The target is deoxycytidine triphosphate deaminase from Balneolaceae.

Target sequence: MFLLESDELLEHTSNIVHEDTQKQKLNLDLTISKIFSFTEAGSLDFGGSEFEEAGGKYIEPVKQSTNADYGWWILKEGTYQAIFNESLHNLEDTLVAISLHEHASKAGIIANSRILTPDHSVDEISINFQVPTNGCNIKENARFATLHLIAD

Starting minibinder: HDDFDDDEEDEEEAQQQQQQQSEQFRRALEQLQQAAQAAQSGGGSSRITVSEAKKIIEQMQSSQGGNGDDEILKLILQLALAQYEQRRRQ

Structure prediction before any mutation:
Amino acid sequence: MFLLESDELLEHTSNIVHEDTQKQKLNLDLTISKIFSFTEAGSLDFGGSEFEEAGGKYIEPVKQSTNADYGWWILKEGTYQAIFNESLHNLEDTLVAISLHEHASKAGIIANSRILTPDHSVDEISINFQVPTNGCNIKENARFATLHLIAD
Amino acid sequence: HDDFDDDEEDEEEAQQQQQQQSEQFRRALEQLQQAAQAAQSGGGSSRITVSEAKKIIEQMQSSQGGNGDDEILKLILQLALAQYEQRRRQ
Repeated sequence: MFLLESDELLEHTSNIVHEDTQKQKLNLDLTISKIFSFTEAGSLDFGGSEFEEAGGKYIEPVKQSTNADYGWWILKEGTYQAIFNESLHNLEDTLVAISLHEHASKAGIIANSRILTPDHSVDEISINFQVPTNGCNIKENARFATLHLIAD
Repeated sequence: HDDFDDDEEDEEEAQQQQQQQSEQFRRALEQLQQAAQAAQSGGGSSRITVSEAKKIIEQMQSSQGGNGDDEILKLILQLALAQYEQRRRQ
């Protein structure tokens, strides 16, 4: 199994914001489209019959002026879900690896990496993340994660 | 103080199942580590396919609840990078 080069990655990826900025030799940066805030408790049990997802809402980004093209999420300490602009298609025997972008890590964000074993597509890419006590300001389309594709 | 609880037989079965799952996870990690090391030293004999890697990932995720994803990801990326570089040299 081999890492795919960025040109091959791009053949499988839709909704790229800016190709030249996001692509590296062997990976593609993922850009935030939406942020979900968990505001309602979920539930867990032994058997799964009492499992409930945590509820919440999408946070509206705030534009700094009426002429700004993009807003900012101004986040307090907490747990959130990032949903990315990019989606994957026409996959065949492919592993998908998603890890936190270096800049997001340096901004104090904590997130677990994800490995996906999709059949043919990933319509929505997301990761859960923790914002530290001092908060974090995230702009629309911020490069927040790194995507690798692995195939035979 | 060697106290035995009457419920220890059920706890022993749960502990044995947990130990077996932990051993399977450790063995799968060792297999990935050995494959990555062999690929870096230029040996072509330690290839893992995507299908084989999917089975290992699914087995580990069911036993570890996702806590092992970062460790598995690092090994998979190391192996996939080493095999990419080997393929380019050919």

The structures and binding outcomes that follow are all predicted by a computer model, not measured.

Q: What does L73→H, in the binder's third helix, do to the starting design?

A: Predicted binding is improved. L73 lay against target A97 and I115. Histidine keeps both, reaches S113 and hydrogen-bonds to the backbone of target I98. Nearby, binder I76 gains contact with target I115, and binder L77 with target A97. The ring may suit this border between greasy and polar surface, though no single contact can be credited. This design becomes the reference, the best so far, on which further mutations are made.

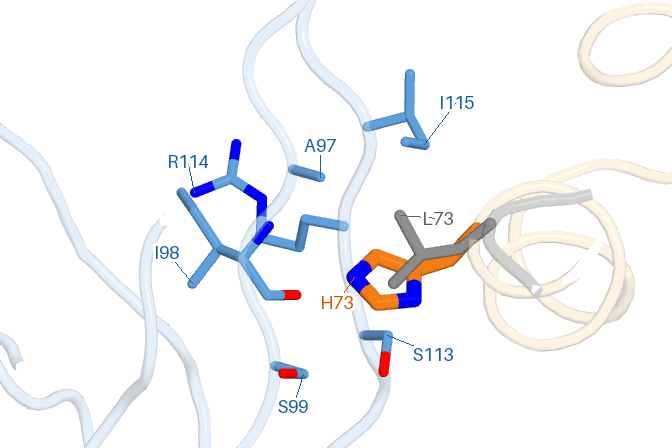
L73→H beside target A97, I98, S113 and I115, with the old side chain gray, the new one orange and the target's residues blue. Here and below, any dashes link polar atoms that lie close in one sampled model; the text goes by what most predictions agree on, which may be fewer bonds.

Q: How does the reference respond to V50→I/A53→S in helix 2?

A: The pair is predicted to be deleterious. V50 sits among target D93, T94, L95, A151 and D152, with a backbone hydrogen bond to D152. Isoleucine retains all this and adds target M1 and I150, while serine touches M1 as alanine did. Crowding at 50 or a hydroxyl beside greasy M1 could be the cost, but the design cannot separate them. The reference stands.

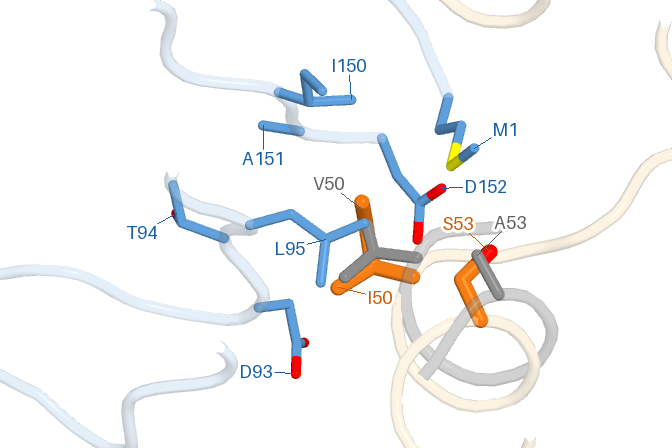
V50→I/A53→S with target M1, L95, I150 and D152.

Q: What follows from V50→A/D69→I/R88→K?

A: By the model, this design is less likely to bind, and it is dropped. A50 keeps the backbone bond to target D152 but packs only against A151. I69, like the aspartate before it, merely grazes the target. At the end of helix 3, K88 exchanges arginine's proximity to positive target K25 for a salt bridge with target E5. That favorable pairing does not rescue the design, and the loss cannot be assigned to one mutation.

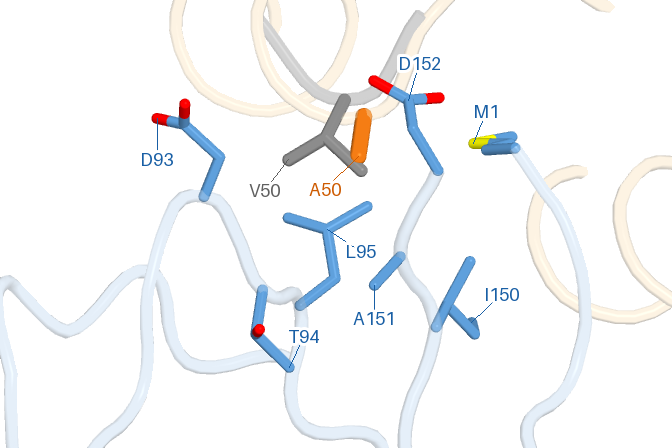
V50→A among target D93, T94, L95, A151 and D152.

Q: What happens with R47→Q in the loop before helix 2 and I76→S/L77→Y in helix 3?

A: Predicted binding is greatly reduced, and the model cannot place the binder reliably. In the reference, which is kept, R47 rests on target F2, I76 on target M1 and I115, and L77 on target A97 and H148. Serine would remove hydrophobic bulk and tyrosine might not fit, but these are inferences from the earlier structure.

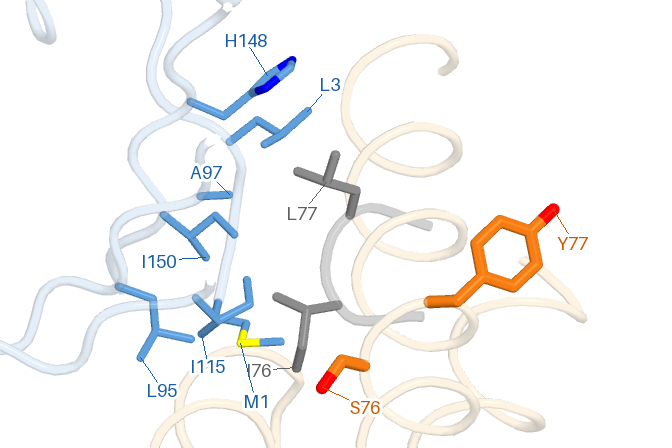
I76→S/L77→Y laid onto the earlier design's pose, near target M1, A97, I115 and H148.

Q: How does T49→S/H73→V compare with the reference?

A: Predicted binding is essentially unchanged, so H73 stays. Loop residue 49 only brushes target M1 and D152 either way. V73 meets target S113, R114 and I115, giving up A97 and the hydrogen bond to I98, which therefore seems dispensable. Histidine and valine both touch S113, as leucine did not, so fit may matter more here than polarity.

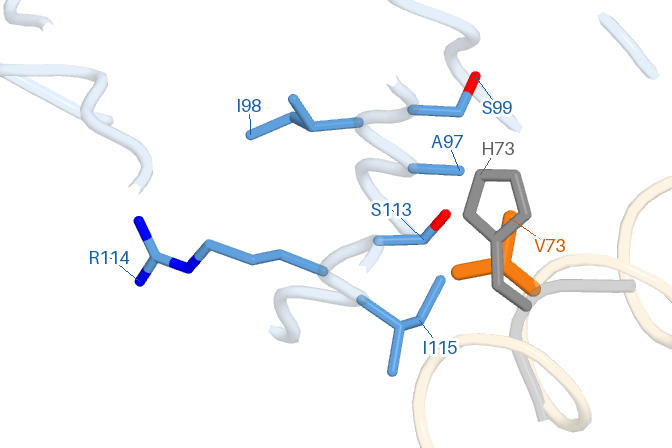
H73→V beside target A97, I98, S113, R114 and I115.

Q: What is the effect of D6→K in helix 1 with L79→I/Q83→N in helix 3?

A: The combination is predicted to be beneficial and becomes the reference. Residue 6 has no lasting target contact. I79 covers target M1 as leucine did, and N83, like glutamine, bonds to the M1 backbone and leans on target F2. The new contacts arise elsewhere: binder I48, E58 and I76 meet target M1, T117 and L95, respectively. The branched I79 and shorter N83 may let the helices settle closer, but no mutation is tested alone.

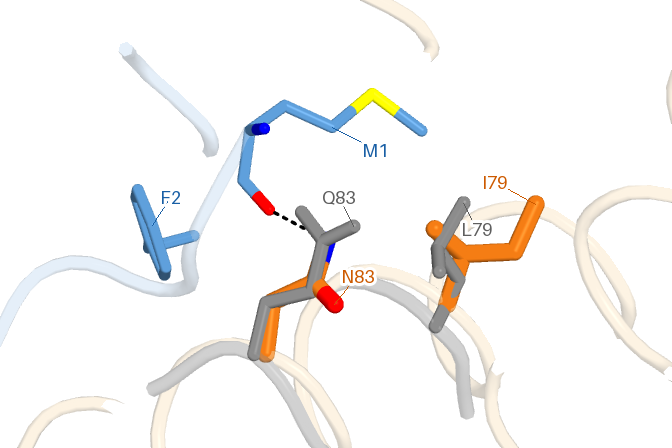
L79→I/Q83→N next to target M1 and F2.

Q: Does A14→K, in helix 1, make a difference?

A: It is predicted to be neutral and is not adopted. Both side chains touch target F46. Lysine's hydrocarbon stem can lie against an aromatic ring, but apparently offers no advantage over alanine's methyl group.

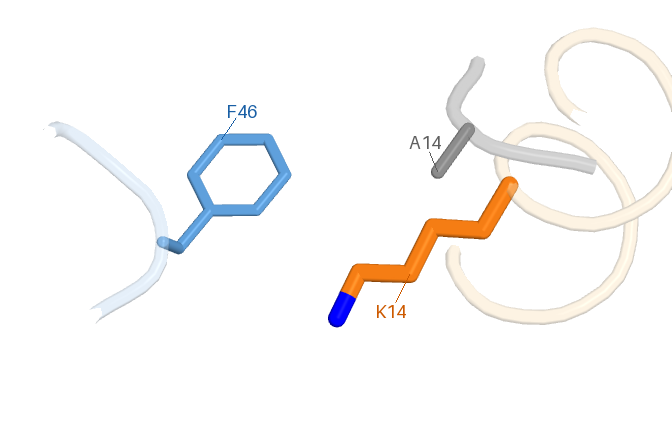
A14→K near target F46, with the old binder laid onto the new pose.

Q: What about Q24→E/T49→S/R88→K?

A: The design is about as likely to bind as the reference, by the model, and does not replace it. Residue 24, in helix 1, has no stable target contact, and 49 remains marginal. K88 again trades the neighborhood of target K25 for a salt bridge with target E5. Water competes for exposed charges, which may be why the pairing brings no evident gain.

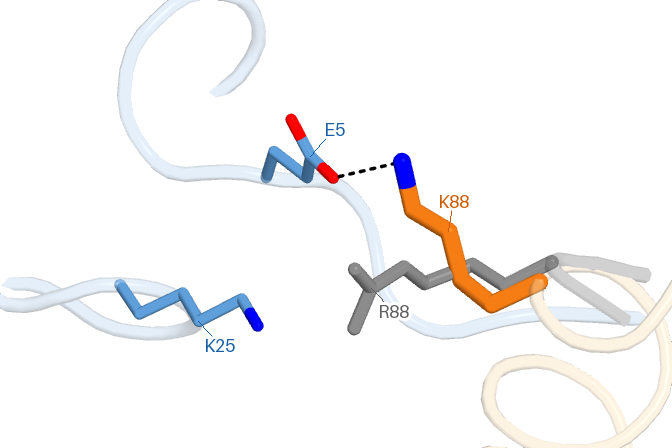
R88→K with target E5 and K25.

Q: What comes of two aromatic substitutions, E58→Y in helix 2 and R87→W in helix 3?

A: Predicted binding holds about steady, and neither is kept. Y58 still touches target T117 but lacks glutamate's hydrogen bond to it. W87 loses arginine's contact with target F2, and binder Q61 loses its bond to the target I115 backbone. These contacts seem expendable in this setting, and the larger rings find no new partners.

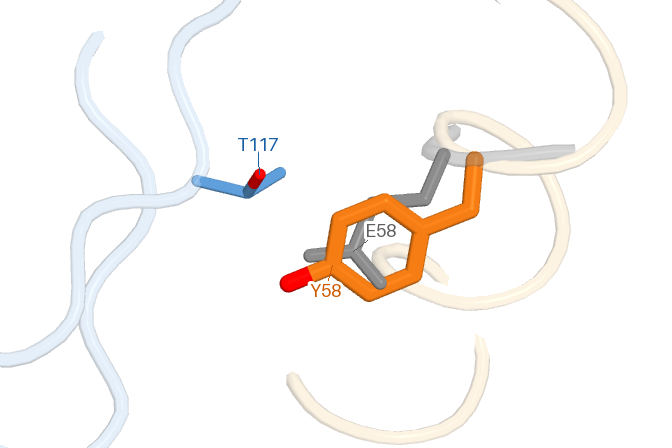
E58→Y beside target T117.

Q: How does the design fare with K54→A/L77→S/A80→Y?

A: It is far less likely to bind, by the model, which finds no trustworthy arrangement for the complex. In the retained reference, K54 lies along target L95 and T117 and bonds to the P118 backbone, and L77 covers target A97 and H148. A80 nestles among target F2, L3 and I150, its backbone bonded to that of L3. Trimming two side chains probably removes packing, while tyrosine at 80 may force the backbones apart. Any of these could be responsible.

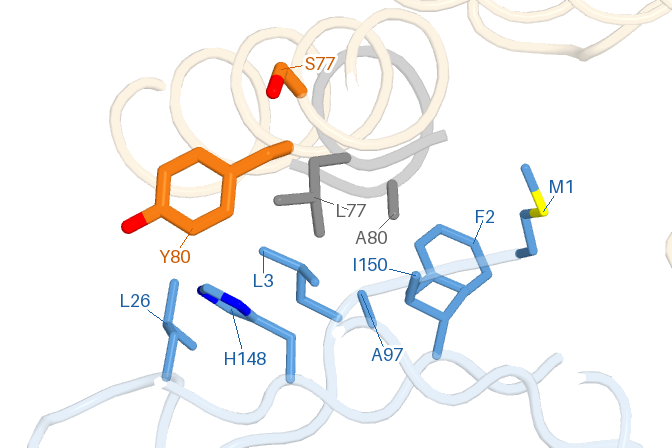
L77→S/A80→Y laid onto the earlier design's pose, near target F2, L3, A97, H148 and I150.

Q: What results from S46→K in the loop and S63→L in helix 2?

A: Predicted binding is improved, making this the new reference. Neither position holds a target contact before or after, although binder R47 now rests on target F2 and binder V50 on target M1. Leucine favors a helix more than serine does, and lysine could shift the loop, so an indirect effect is plausible. The contacts do not settle the cause.

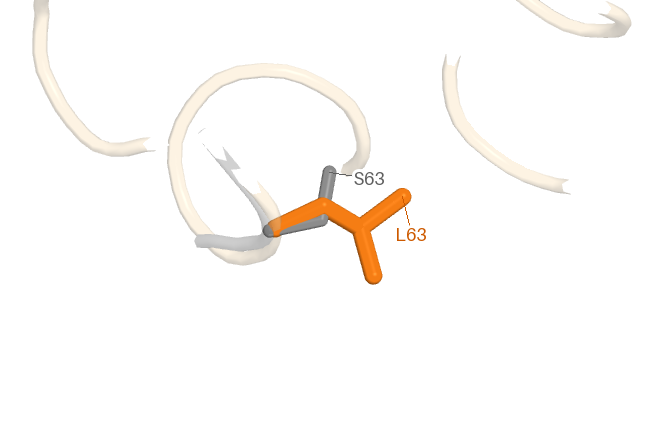
S63→L, with no target residue close enough to be drawn.

Q: What does V50→M/Q61→K/R87→T do?

A: It is predicted to be strongly deleterious and is set aside. M50 loses the backbone bond to target D152 and the packing on T94 and D152. In the adjoining loop, binder I48 loses both its backbone bond and its packing with target M1, and R47 leaves target F2. K61 preserves the bond to the target I115 backbone, while T87 no longer reaches F2. A new salt bridge from binder K54 to target D93 does not compensate. Long methionine may pry the loop away, although it is not tested alone.

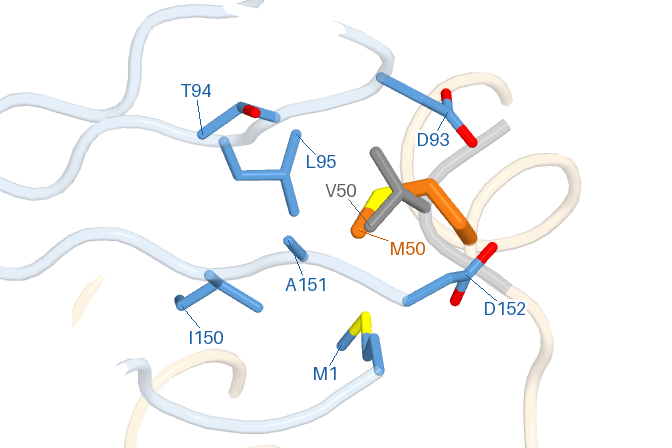
V50→M among target M1, D93, T94, L95, I150 and D152.

Q: What is the outcome of Q61→F by itself, in helix 2?

A: Predicted binding is reduced, so Q61 stays. Phenylalanine packs against target I115 but cannot donate glutamine's hydrogen bond to that residue's backbone. Binder I72 also loses contact with I115, and binder D69 with target R114. Since the same hydrogen bond disappeared without penalty in E58→Y/R87→W, disturbance of the neighbors by the ring may be the better explanation.

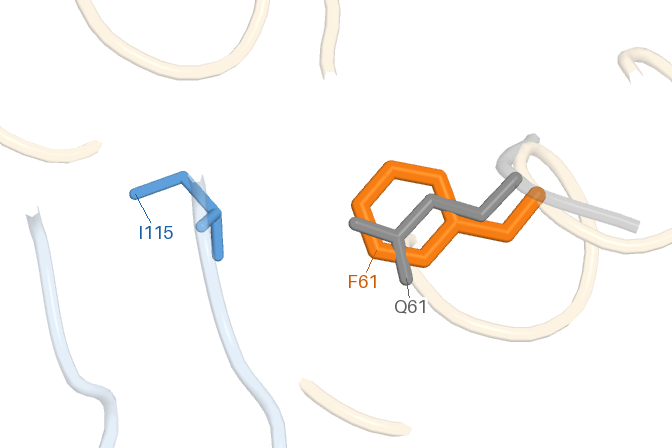
Q61→F against target I115.

Q: Where does A14→K/V50→A/Q64→A leave the design?

A: By the model, it is about equally likely to bind, and the reference is retained. Residues 14 and 64 have no persistent target contacts here. A50 keeps only target A151 and the backbone bond to D152, while binder K54 gains a salt bridge with target D119 and binder I76 reaches target I150. Alanine can thus be tolerated at 50, suggesting that the earlier loss with V50→A/D69→I/R88→K depended on the other mutations or on the older reference.

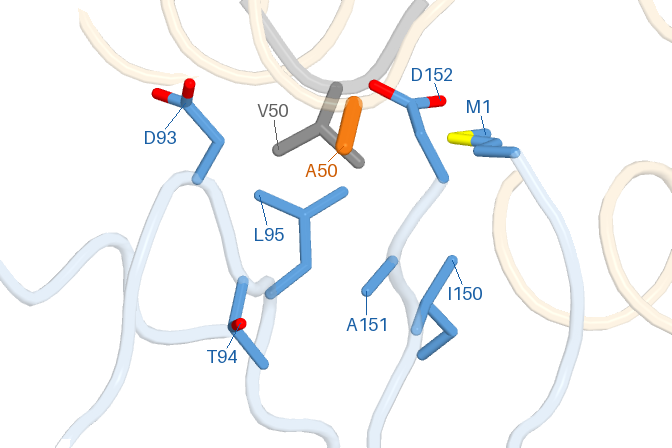
V50→A with target M1, L95, A151 and D152.

Q: How does Q18→L/A28→L/R88→K turn out?

A: The set is predicted to be neutral and is not carried forward. In helix 1, L18 gives up glutamine's contact with target F46, and residue 28 has no regular partner. This time K88 stays near target K25, as arginine does. Neither the F46 contact nor the choice of positive residue at 88 appears decisive.

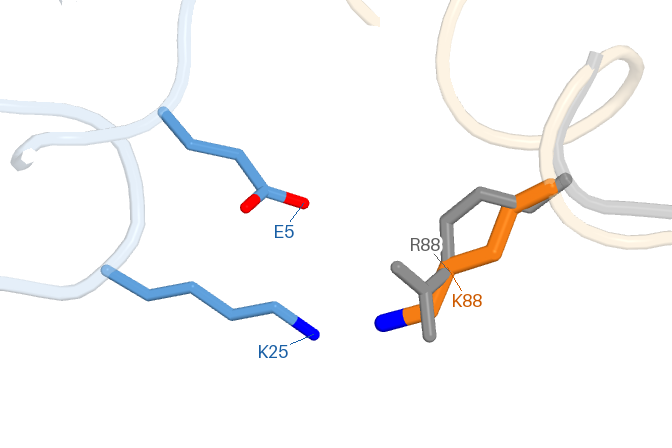
R88→K near target E5 and K25.

Q: What is the consequence of V50→A/A80→G/R88→K?

A: Predicted binding is roughly unchanged, and the reference remains. A50 touches target M1, D93 and A151, a smaller patch than valine covers. G80 loses alanine's packing on target F2, L3 and I150. Yet both backbone bonds survive, from 50 to target D152 and from 80 to target L3. Salt bridges from binder K88 to target E5 and binder K54 to target D119 may offset the lost packing, or close backbone approach may be what these positions chiefly need.

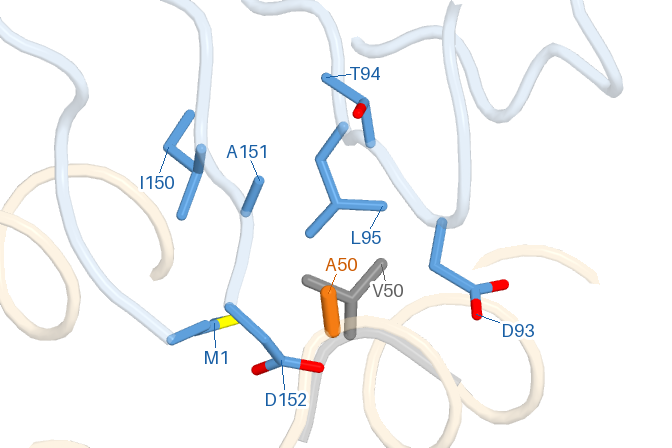
V50→A beside target M1, D93, A151 and D152.

Q: Does S51→G, early in helix 2, alter the prediction?

A: The mutation is predicted to be neutral and is not kept. Serine and glycine both only skim target D152, so the hydroxyl probably contributes little.

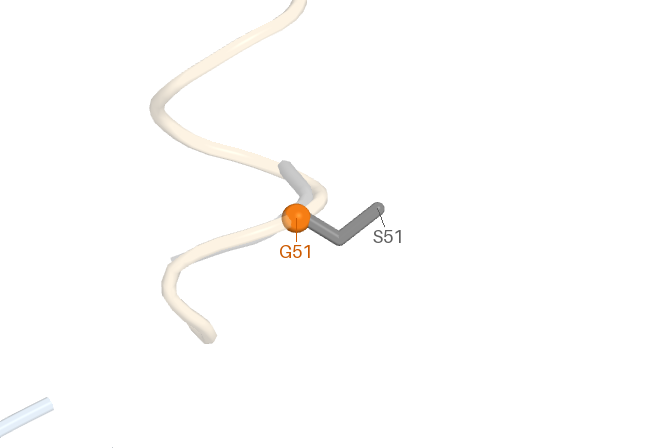
S51→G, with no target residue near enough to be drawn.

The best design overall carries D6→K/S46→K/S63→L/L73→H/L79→I/Q83→N. Its predicted binding is greatly improved over the start, and the model is confident of its interface.

Final sequence: HDDFDKDEEDEEEAQQQQQQQSEQFRRALEQLQQAAQAAQSGGGSKRITVSEAKKIIEQMQSLQGGNGDDEIHKLILQIALANYEQRRRQ

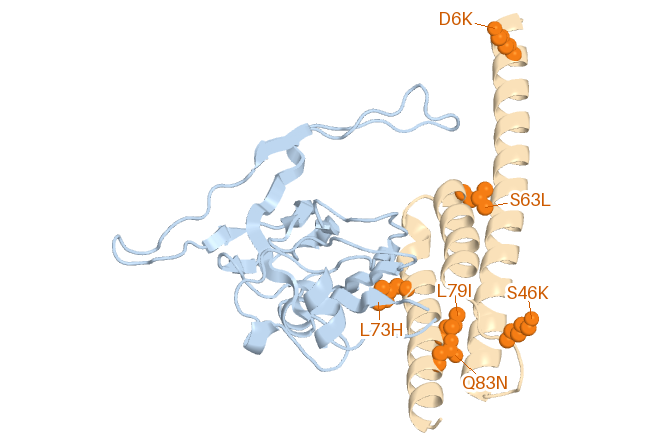
The final complex, with the target pale blue, the binder pale orange and the side chains that differ from the start as orange spheres.

The predictions favor a binder that holds the target's two ends through backbone hydrogen bonds: binder I48 and N83 to target M1, binder A80 to target L3, and binder V50 to target D152. Small side chains suit these close approaches, with valine or alanine at 50 and alanine or glycine at 80.

Between these anchors, they favor keeping aliphatic binder I57, I72, I76, L77 and I79 over the patch formed by target M1, L95, I115 and H148. At binder 73, histidine or valine serves, and histidine's bond to target I98 is absent from the final structure. Polar binder K54, Q61, D70 and Y84 bond to target P118, I115, S113 and E5, respectively, though their individual worth is mostly untested.

The predictions disfavor phenylalanine at 61. They also argue against larger residues at 50 and 80, serine at 53 or 76, and serine or tyrosine at 77, all seen only alongside other mutations. A salt bridge from binder 88 or aromatic bulk at 58 and 87 brings no evident predicted gain.